User: The target is a putative beta-lactamase-inhibitor-like, PepSY-like domain-containing protein from Methylothermaceae.

Target sequence: MNGKWLITAALLGGFGLNLQAEEISLEQVPEAVRQAFQKAHPNARDVEVEYEADEYDEPLYEFEFRRNSHKEEALYHTDGSFFGYERKLSPGLLPPAVKAQVRQRFPDGKIEEAEVVVNAQGEPLAYEVEVETPAGEWELYFNADGSFINQRRG

Starting minibinder: DEDVREFLIELVEYIEELREDEDDDEEPDEIDIKFIISQISRQNEEIYERLRKRENWTYESLREAIKELIQ

A model of the two together, with the target as the first chain:
């Protein structure tokens, strides 16, 4: 075995373990998506991209990049149209409907982190909530109206 | 009421976190500003309409404006 295979498996069997989210090269990104990102963020540095098959009930390309000193995330549909920006959110700012859903599903759970997806006007589109439970950590996804979308093991 | 006051306090604290993460060379993120102002519309539409008409917000001026609502 050569070191190239071990470097690939230093994503550490990651393809098998990360079937829901998959880090890919920019060459694997559709041209329409890549061009949309580059037009919107021409000065982005340290760009990483992942394919998210089912996080928000639709396939999305998620770009993680640096703008100045801050790490940012932008999400695109597979046709290159913009989905939204993902931003860290204080758990106290989660909608009451979202907090109620988390409590209902994980009554012993503790919200550790939250994120909001916003459009270009700053309006919420979706929420991601990380919940710690005695059985482990979970990621929960909600629409802006607080309705449940999906969950997965964190 | 008291729930609204608690939410506005959380929002002020959130803005402070954004200020503390700001580097020397960063301008306020316009999307973050719009998001914060949009959170006011869920509590008070009249105040939201006044806030969204103002231009040139900084995190500090927005934080101070929201603190006045708490009182």
């Amino acid at each position: 075995m050569n070191g190239k295979w071990l470097i690939t498996a230093a994503l550490l069997g990651g393809f098998g373990l990360n079937l829901q989210a998959e880090e890919i090269s920019l060459e694997q990104v559709p041209e329409a998506v890549r061009q949309a990102f580059q037009k919107a963020h021409p000065n982005a540095r340290d760009v990483e991209v992942e394919y998210e098959a089912d996080e928000y009930d639709e396939p999305l390309y998620e770009f993680e990049f640096r703008r100045n000193s801050h790490k940012e995330e932008a999400l695109y549909h597979t046709d290159g149209s913009f989905f939204g920006y993902e931003r860290k959110l204080s758990p106290g700012l989660l909608p009451p409907a979202v907090k109620a859903q988390v409590r209902q599903r994980f009554p012993d759970g503790k919200i550790e982190e939250a994120e909001v997806v916003v459009n270009a006007q700053g309006e919420p589109l979706a929420y991601e909530v990380e919940v710690e439970t005695p059985a482990g950590e979970w990621e929960l996804y909600f629409n802006a109206d607080g309705s449940f979308i999906n969950q997965r093991r964190g | 009421d008291e729930d609204v006051r608690e939410f506005l306090i959380e929002l002020v604290e959130y803005i402070e976190e954004l200020r503390e993460d700001e580097d020397d060379d960063e301008e306020p993120d316009e999307i973050d500003i719009k998001f914060i102002i949009s959170q006011i519309s869920r509590q008070n539409e009249e105040i939201y309409e006044r806030l969204r008409k103002r231009e040139n917000w900084t995190y500090e001026s927005l934080r101070e404006a929201i603190k006045e609502l708490i009182q």

Where does it bind?

Advisor: Two binder helices and their connecting loop cover target strands bearing Arg87 and Val118, nearby loops, and a helical turn containing Leu93. All structures and binding outcomes here are computed from models, not measured.

User: Do the binder mutations Y14D, E22K and D25E favour binding or disfavour it?

Advisor: They strongly disfavour it in the prediction. Tyr14 originally hydrogen-bonds to the target's Lys88 backbone and packs against Leu89 and Leu93, while the other two residues contribute little contact. The variant has no reliable pose, but a short, charged aspartate plausibly suits those leucines poorly.

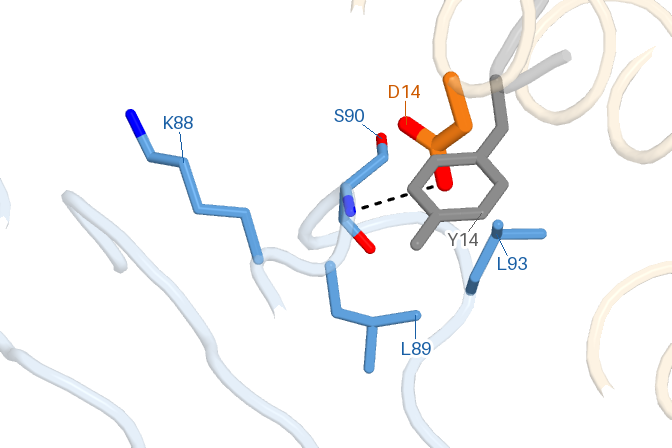
Y14D near target Lys88, Leu89 and Leu93, with the old side chain gray, the new one orange and target residues blue. In every panel, a dashed line is a polar contact in that particular model; some don't hold up in repeat predictions, and the text doesn't count them.

User: Should the starting design keep, gain or lose binding with K34N, Q39L and Q43M?

Advisor: It is predicted to gain, making this the best design so far. The contacts offer little explanation: Asn34 loosens the old lysine's contact with target Gln121, Leu39 only grazes target Leu93, and Met43 has no stable partner. All three carry forward.

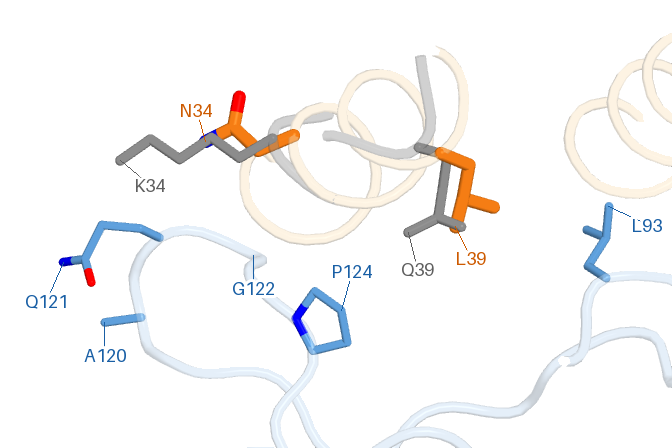
K34N and Q39L near target Leu93, Gln121, Gly122 and Pro124.

User: Is the E10A, E30P, R42A variant stronger or weaker than the best design so far?

Advisor: Weaker, by prediction. Ala10 retains target Leu93 but loses Ser90 and Gly92. Ala42 gives up the arginine's hydrogen bond to the target's Leu93 backbone and its contact with Pro95. Position 30 stays off the interface, though proline could disturb its helix.

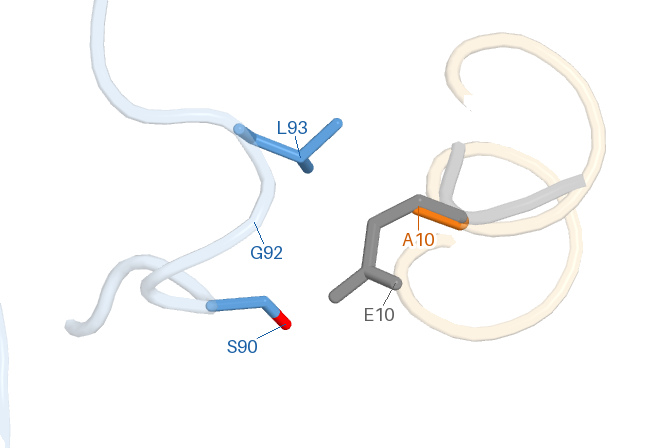
E10A beside target Ser90, Gly92 and Leu93.

User: How do D3E, D25S and S38H affect recognition?

Advisor: Predicted recognition suffers. His38 rests against target Pro124, which serine only brushed, and positions 3 and 25 have no lasting contacts before or after. Binder Glu26 loses its hydrogen bond to the target's Ser69 backbone, which may offset the added packing.

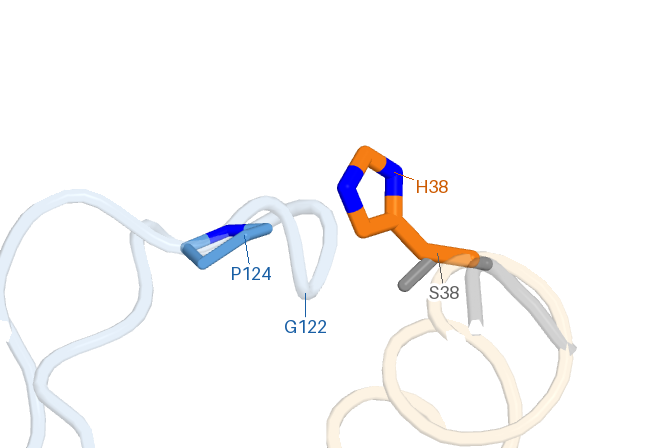
S38H beside target Gly122 and Pro124.

User: Evaluate F7W, Y14M and S38T: better, worse or equivalent?

Advisor: A much worse predicted binder. Trp7 and Thr38 keep their predecessors' contacts. Met14 still reaches the target's leucines, but has no hydroxyl for the Lys88 backbone. Binder Arg42 also loses its hydrogen bond to target Leu93, so either polar contact may matter.

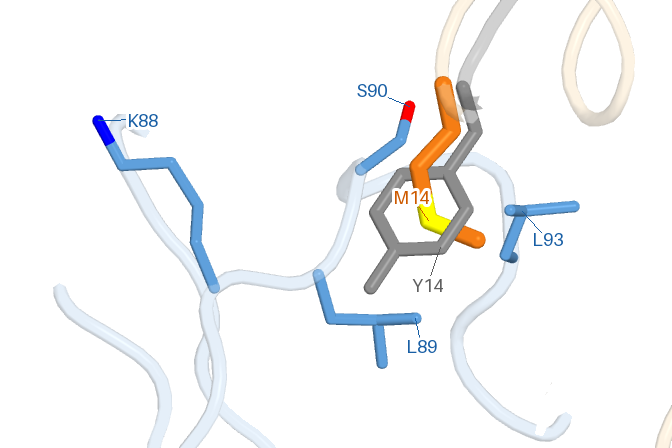
Y14M near target Lys88, Leu89 and Leu93.

User: Do D23E, I31R and F35Y favour binding?

Advisor: They are predicted to disfavour it sharply. Position 31 still lies against target Tyr85 and Ala120, but arginine, despite a salt bridge to Glu72, brings positive charge near the target's Arg67 and Arg87. Repulsion is a plausible cost. Tyr35 loses the phenylalanine's contact with target Gly122, and Glu23 trades a hydrogen bond to target Ser69 for a salt bridge with Arg66.

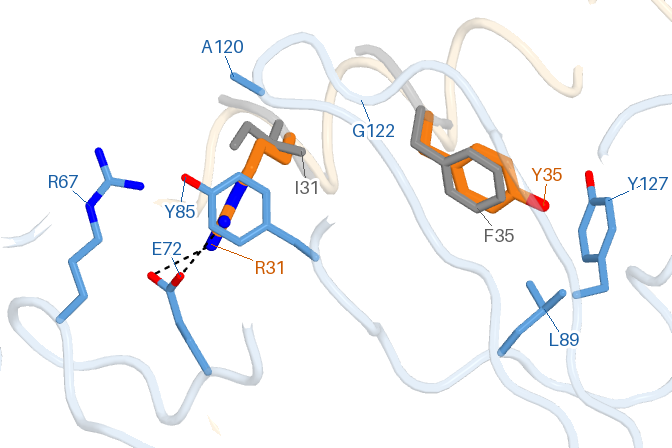
I31R and F35Y among target Arg67, Glu72, Tyr85, Leu89 and Ala120.

User: What is expected of I31L, F35A and L39I?

Advisor: A likely loss of binding. Phe35 covers target Leu89, Val116, Val118, Gly122 and Pro124, whereas alanine reaches only Gly122, probably leaving this nonpolar patch underfilled. Leu31 keeps the isoleucine's contacts and adds target Val118, while Ile39 remains peripheral.

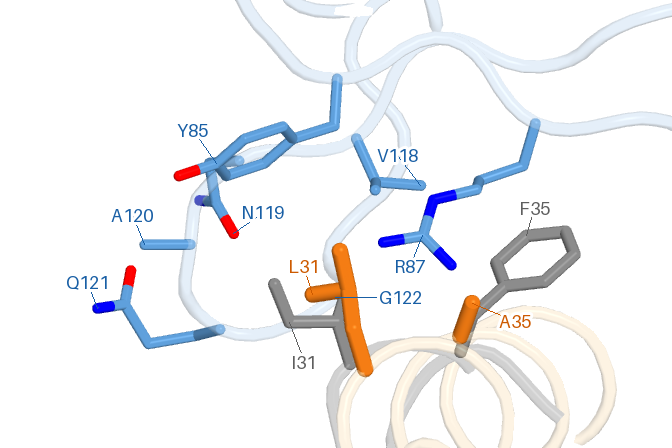
I31L and F35A near target Tyr85, Arg87, Val118 and Gly122.

User: Which describes the Y14F, D23H, R42E variant, stronger or weaker?

Advisor: Weaker in the model. Phe14 preserves packing on the target's leucines but cannot hydrogen-bond to Lys88. His23 loses the aspartate's bond to target Ser69, and Glu42 loses the arginine's contacts. The missing hydroxyl is therefore only one suspect.

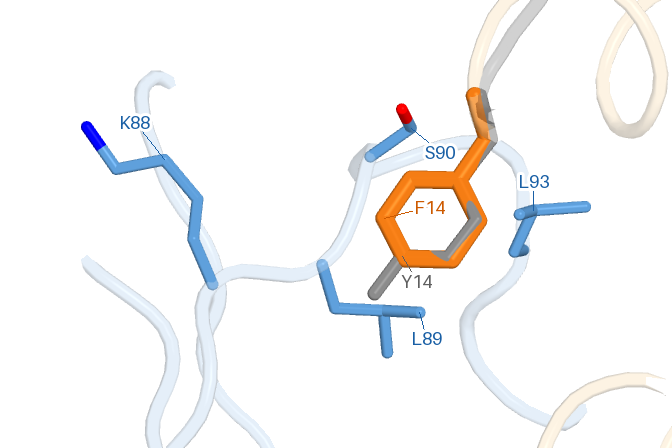
Y14F near target Lys88, Leu89 and Leu93.

User: What happens to recognition with Y14I, I31V and D32E?

Advisor: It is predicted to suffer badly, and no dependable pose emerges. Ile14 lacks tyrosine's ring and hydroxyl, Val31 shortens the side chain facing target Tyr85, and Glu32 lengthens the acid that paired with target Arg87. Their separate effects are unknown.

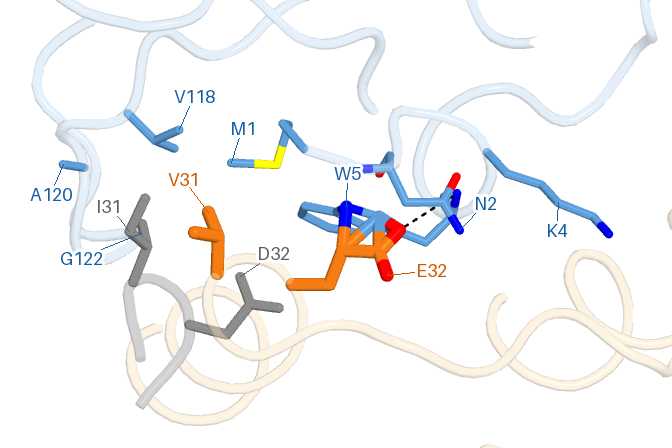
I31V and D32E with target Met1, Trp5, Val118 and Ala120.

User: Evaluate E10A, P28M and I33V.

Advisor: A worse binder, computationally. Ala10 again loses target Ser90 and Gly92, while positions 28 and 33 stay clear of the target. Binder Glu26 also loses its bonds to target Ser69, although Glu22 gains one. Both E10A variants fare worse, suggesting that glutamate's reach helps.

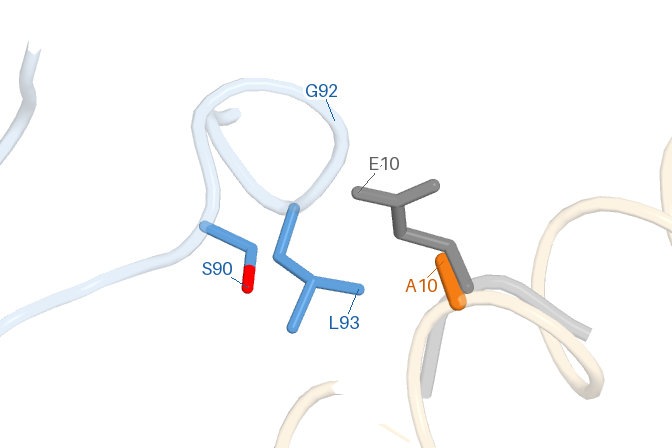
E10A near target Ser90, Gly92 and Leu93.

User: Do I9K, R54L and E55P favour or disfavour binding?

Advisor: The prediction goes heavily against them. None of these positions holds a target contact before or after, yet binder Glu26 and Arg42 lose hydrogen bonds to the target. Direct contacts cannot explain this; the binder's own fold may be disturbed.

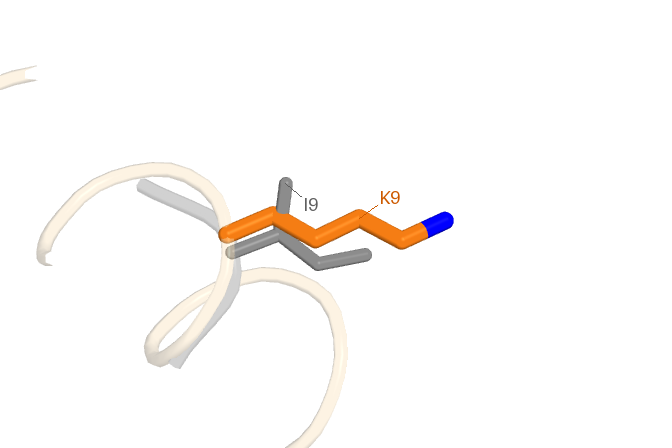
I9K, with no target residue close enough to draw.

User: Will L11Q, I31V and D32S keep, gain or lose binding?

Advisor: A large loss is predicted, and the pose shifts. Gln11 abandons target Leu93, Val31 loses target Arg87, and Ser32 reduces the salt bridge with that arginine to a hydrogen bond. Binder Tyr14 also lets go of target Lys88 and Leu89. Weakening both helices' contacts together probably unseats the binder.

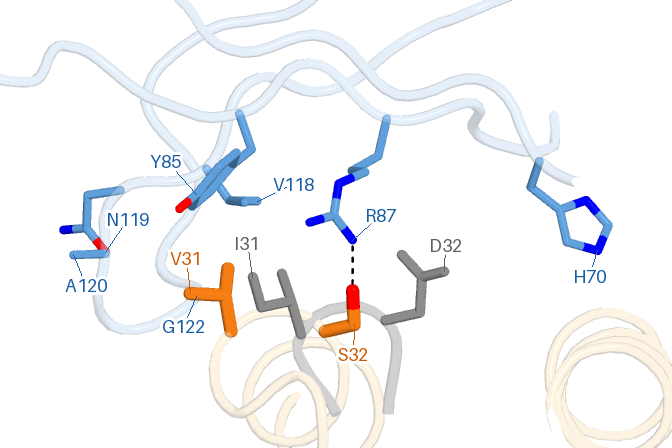
I31V and D32S near target Tyr85, Arg87 and Ala120.

User: Is the D3E, F35M, R42A variant stronger or weaker?

Advisor: Stronger, by prediction, so it becomes the best design so far. Met35 exchanges phenylalanine's broad coverage for target Arg87 and Val118. Ala42 loses the backbone hydrogen bond but touches target Pro95, and Glu3 grazes target Pro96. Binder Glu10, Ser38 and Met43 gain contacts with target Gly92, Pro124 and Pro96, respectively. Flexible methionine may let the helices settle closer, but no mutation is isolated, and D3E and R42A each appeared in a weaker variant.

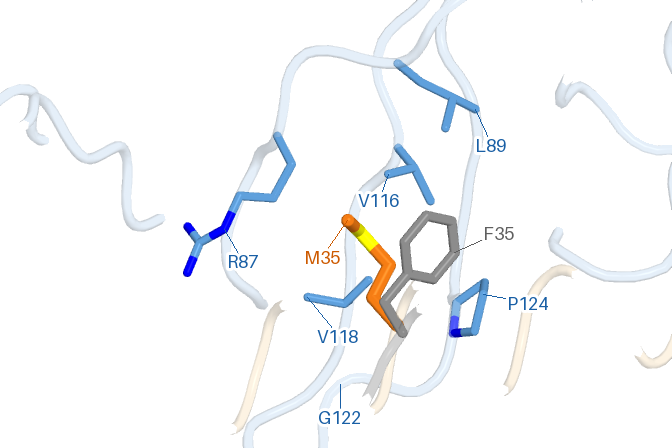
F35M among target Arg87, Leu89, Val118 and Pro124.

User: How do E10I, E17H and M35Y affect recognition?

Advisor: Modelled recognition suffers greatly. Ile10 loses the hydrogen bond to the target's Gly92 backbone, and His17 loses a faint contact with target Ser90. Tyr35 covers more of the nonpolar patch, but binder Ser38, Ala42 and Met43 lose the target's prolines. The rigid ring may prop the helix away.

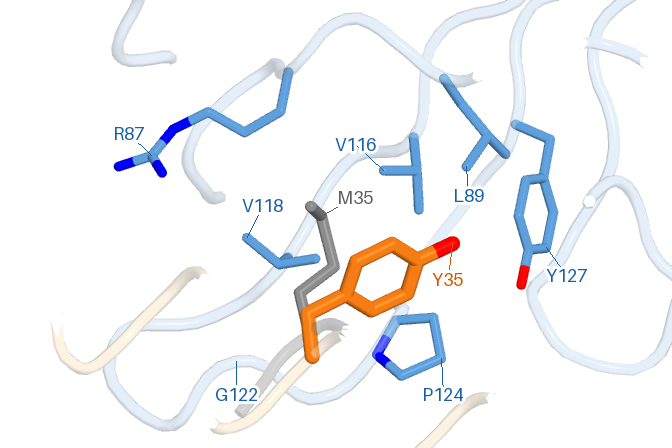
M35Y among target Leu89, Val116, Val118 and Pro124.

User: Evaluate E22Q, D23Q and E26K.

Advisor: A better predicted binder, and now the best design so far. Gln22 keeps the packing on target His70, while Gln23 and Lys26 give up marginal contacts around target Ser69. No new contact at these positions explains the gain. Thinning out the acids in and beside the loop might ease its internal repulsion.

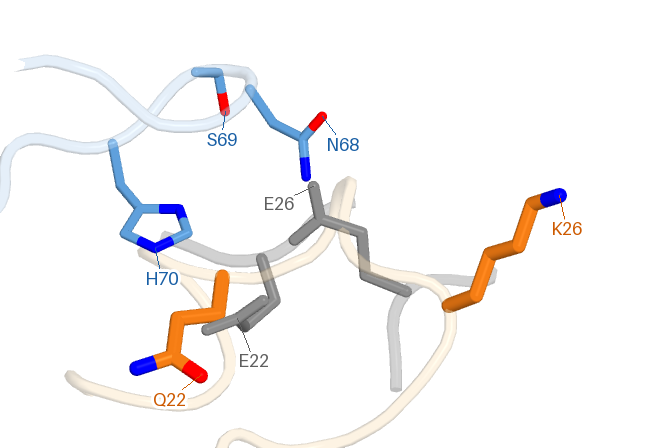
E22Q and E26K near target Asn68, Ser69 and His70.

User: Do Q22E, D25R and M43F favour binding?

Advisor: They are predicted to disfavour it. Glu22 adds a hydrogen bond to target His70, but Arg25 forfeits the aspartate's salt bridge to target Arg67 and hydrogen bond to Asn68. Phe43 only skims target Pro96, where methionine packed. Those losses plausibly outweigh the new bond.

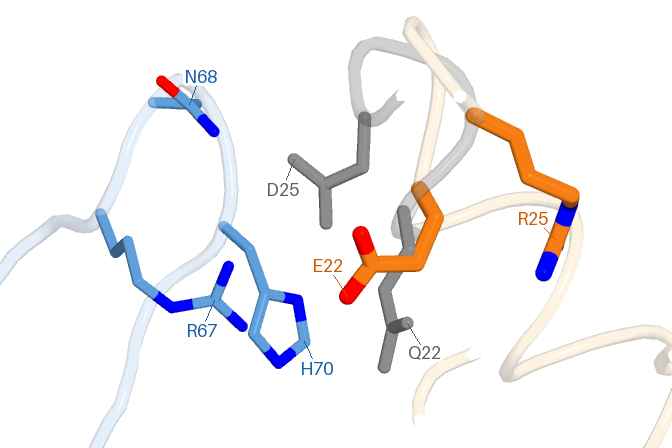
D25R and Q22E near target Arg67, Asn68 and His70.

User: Which design is best overall?

Advisor: The one combining K34N, Q39L, Q43M, D3E, F35M, R42A, E22Q, D23Q and E26K. It has a confidently modelled interface and is predicted to bind far better than the start.

Final sequence: DEEVREFLIELVEYIEELREDQQDDKEPDEIDINMIISLISAMNEEIYERLRKRENWTYESLREAIKELIQ

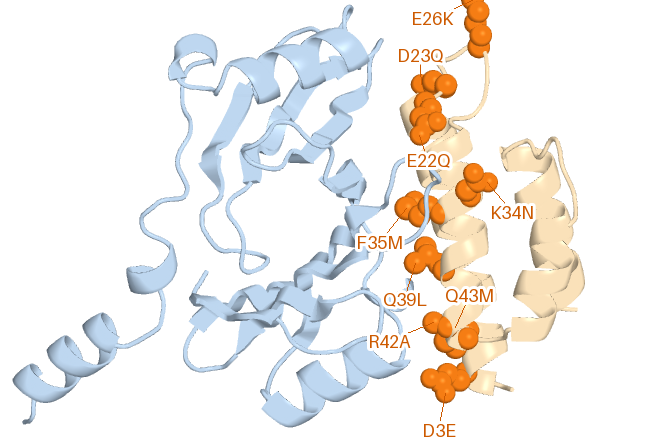
The final complex, with the target pale blue, the binder pale orange and side chains differing from the start as orange spheres.

User: What does this target want from a binder?

Advisor: On the first helix, the predictions favour nonpolar Phe7 and Leu11 against target Leu93, with Glu10 and Tyr14 both packing and hydrogen-bonding to the target's backbone. They favour acids at binder positions 25, 29 and 32, facing the target's Arg67 and Arg87.

On the second helix, they favour Ile31 against target Tyr85 and Ala120, flexible Met35 against Val118, and Leu39 against Leu89 and Tyr127. Polar Asn34 bonds to the target's Gln121 backbone, while small Ser38 and Ala42, together with Met43, meet its prolines.

Since mutations come in groups, individual preferences remain inferences. The predictions argue against replacing binder Tyr14 or Glu10, placing positive charge near the target's arginines, using alanine or tyrosine at position 35, and assuming that positions outside the interface can change freely.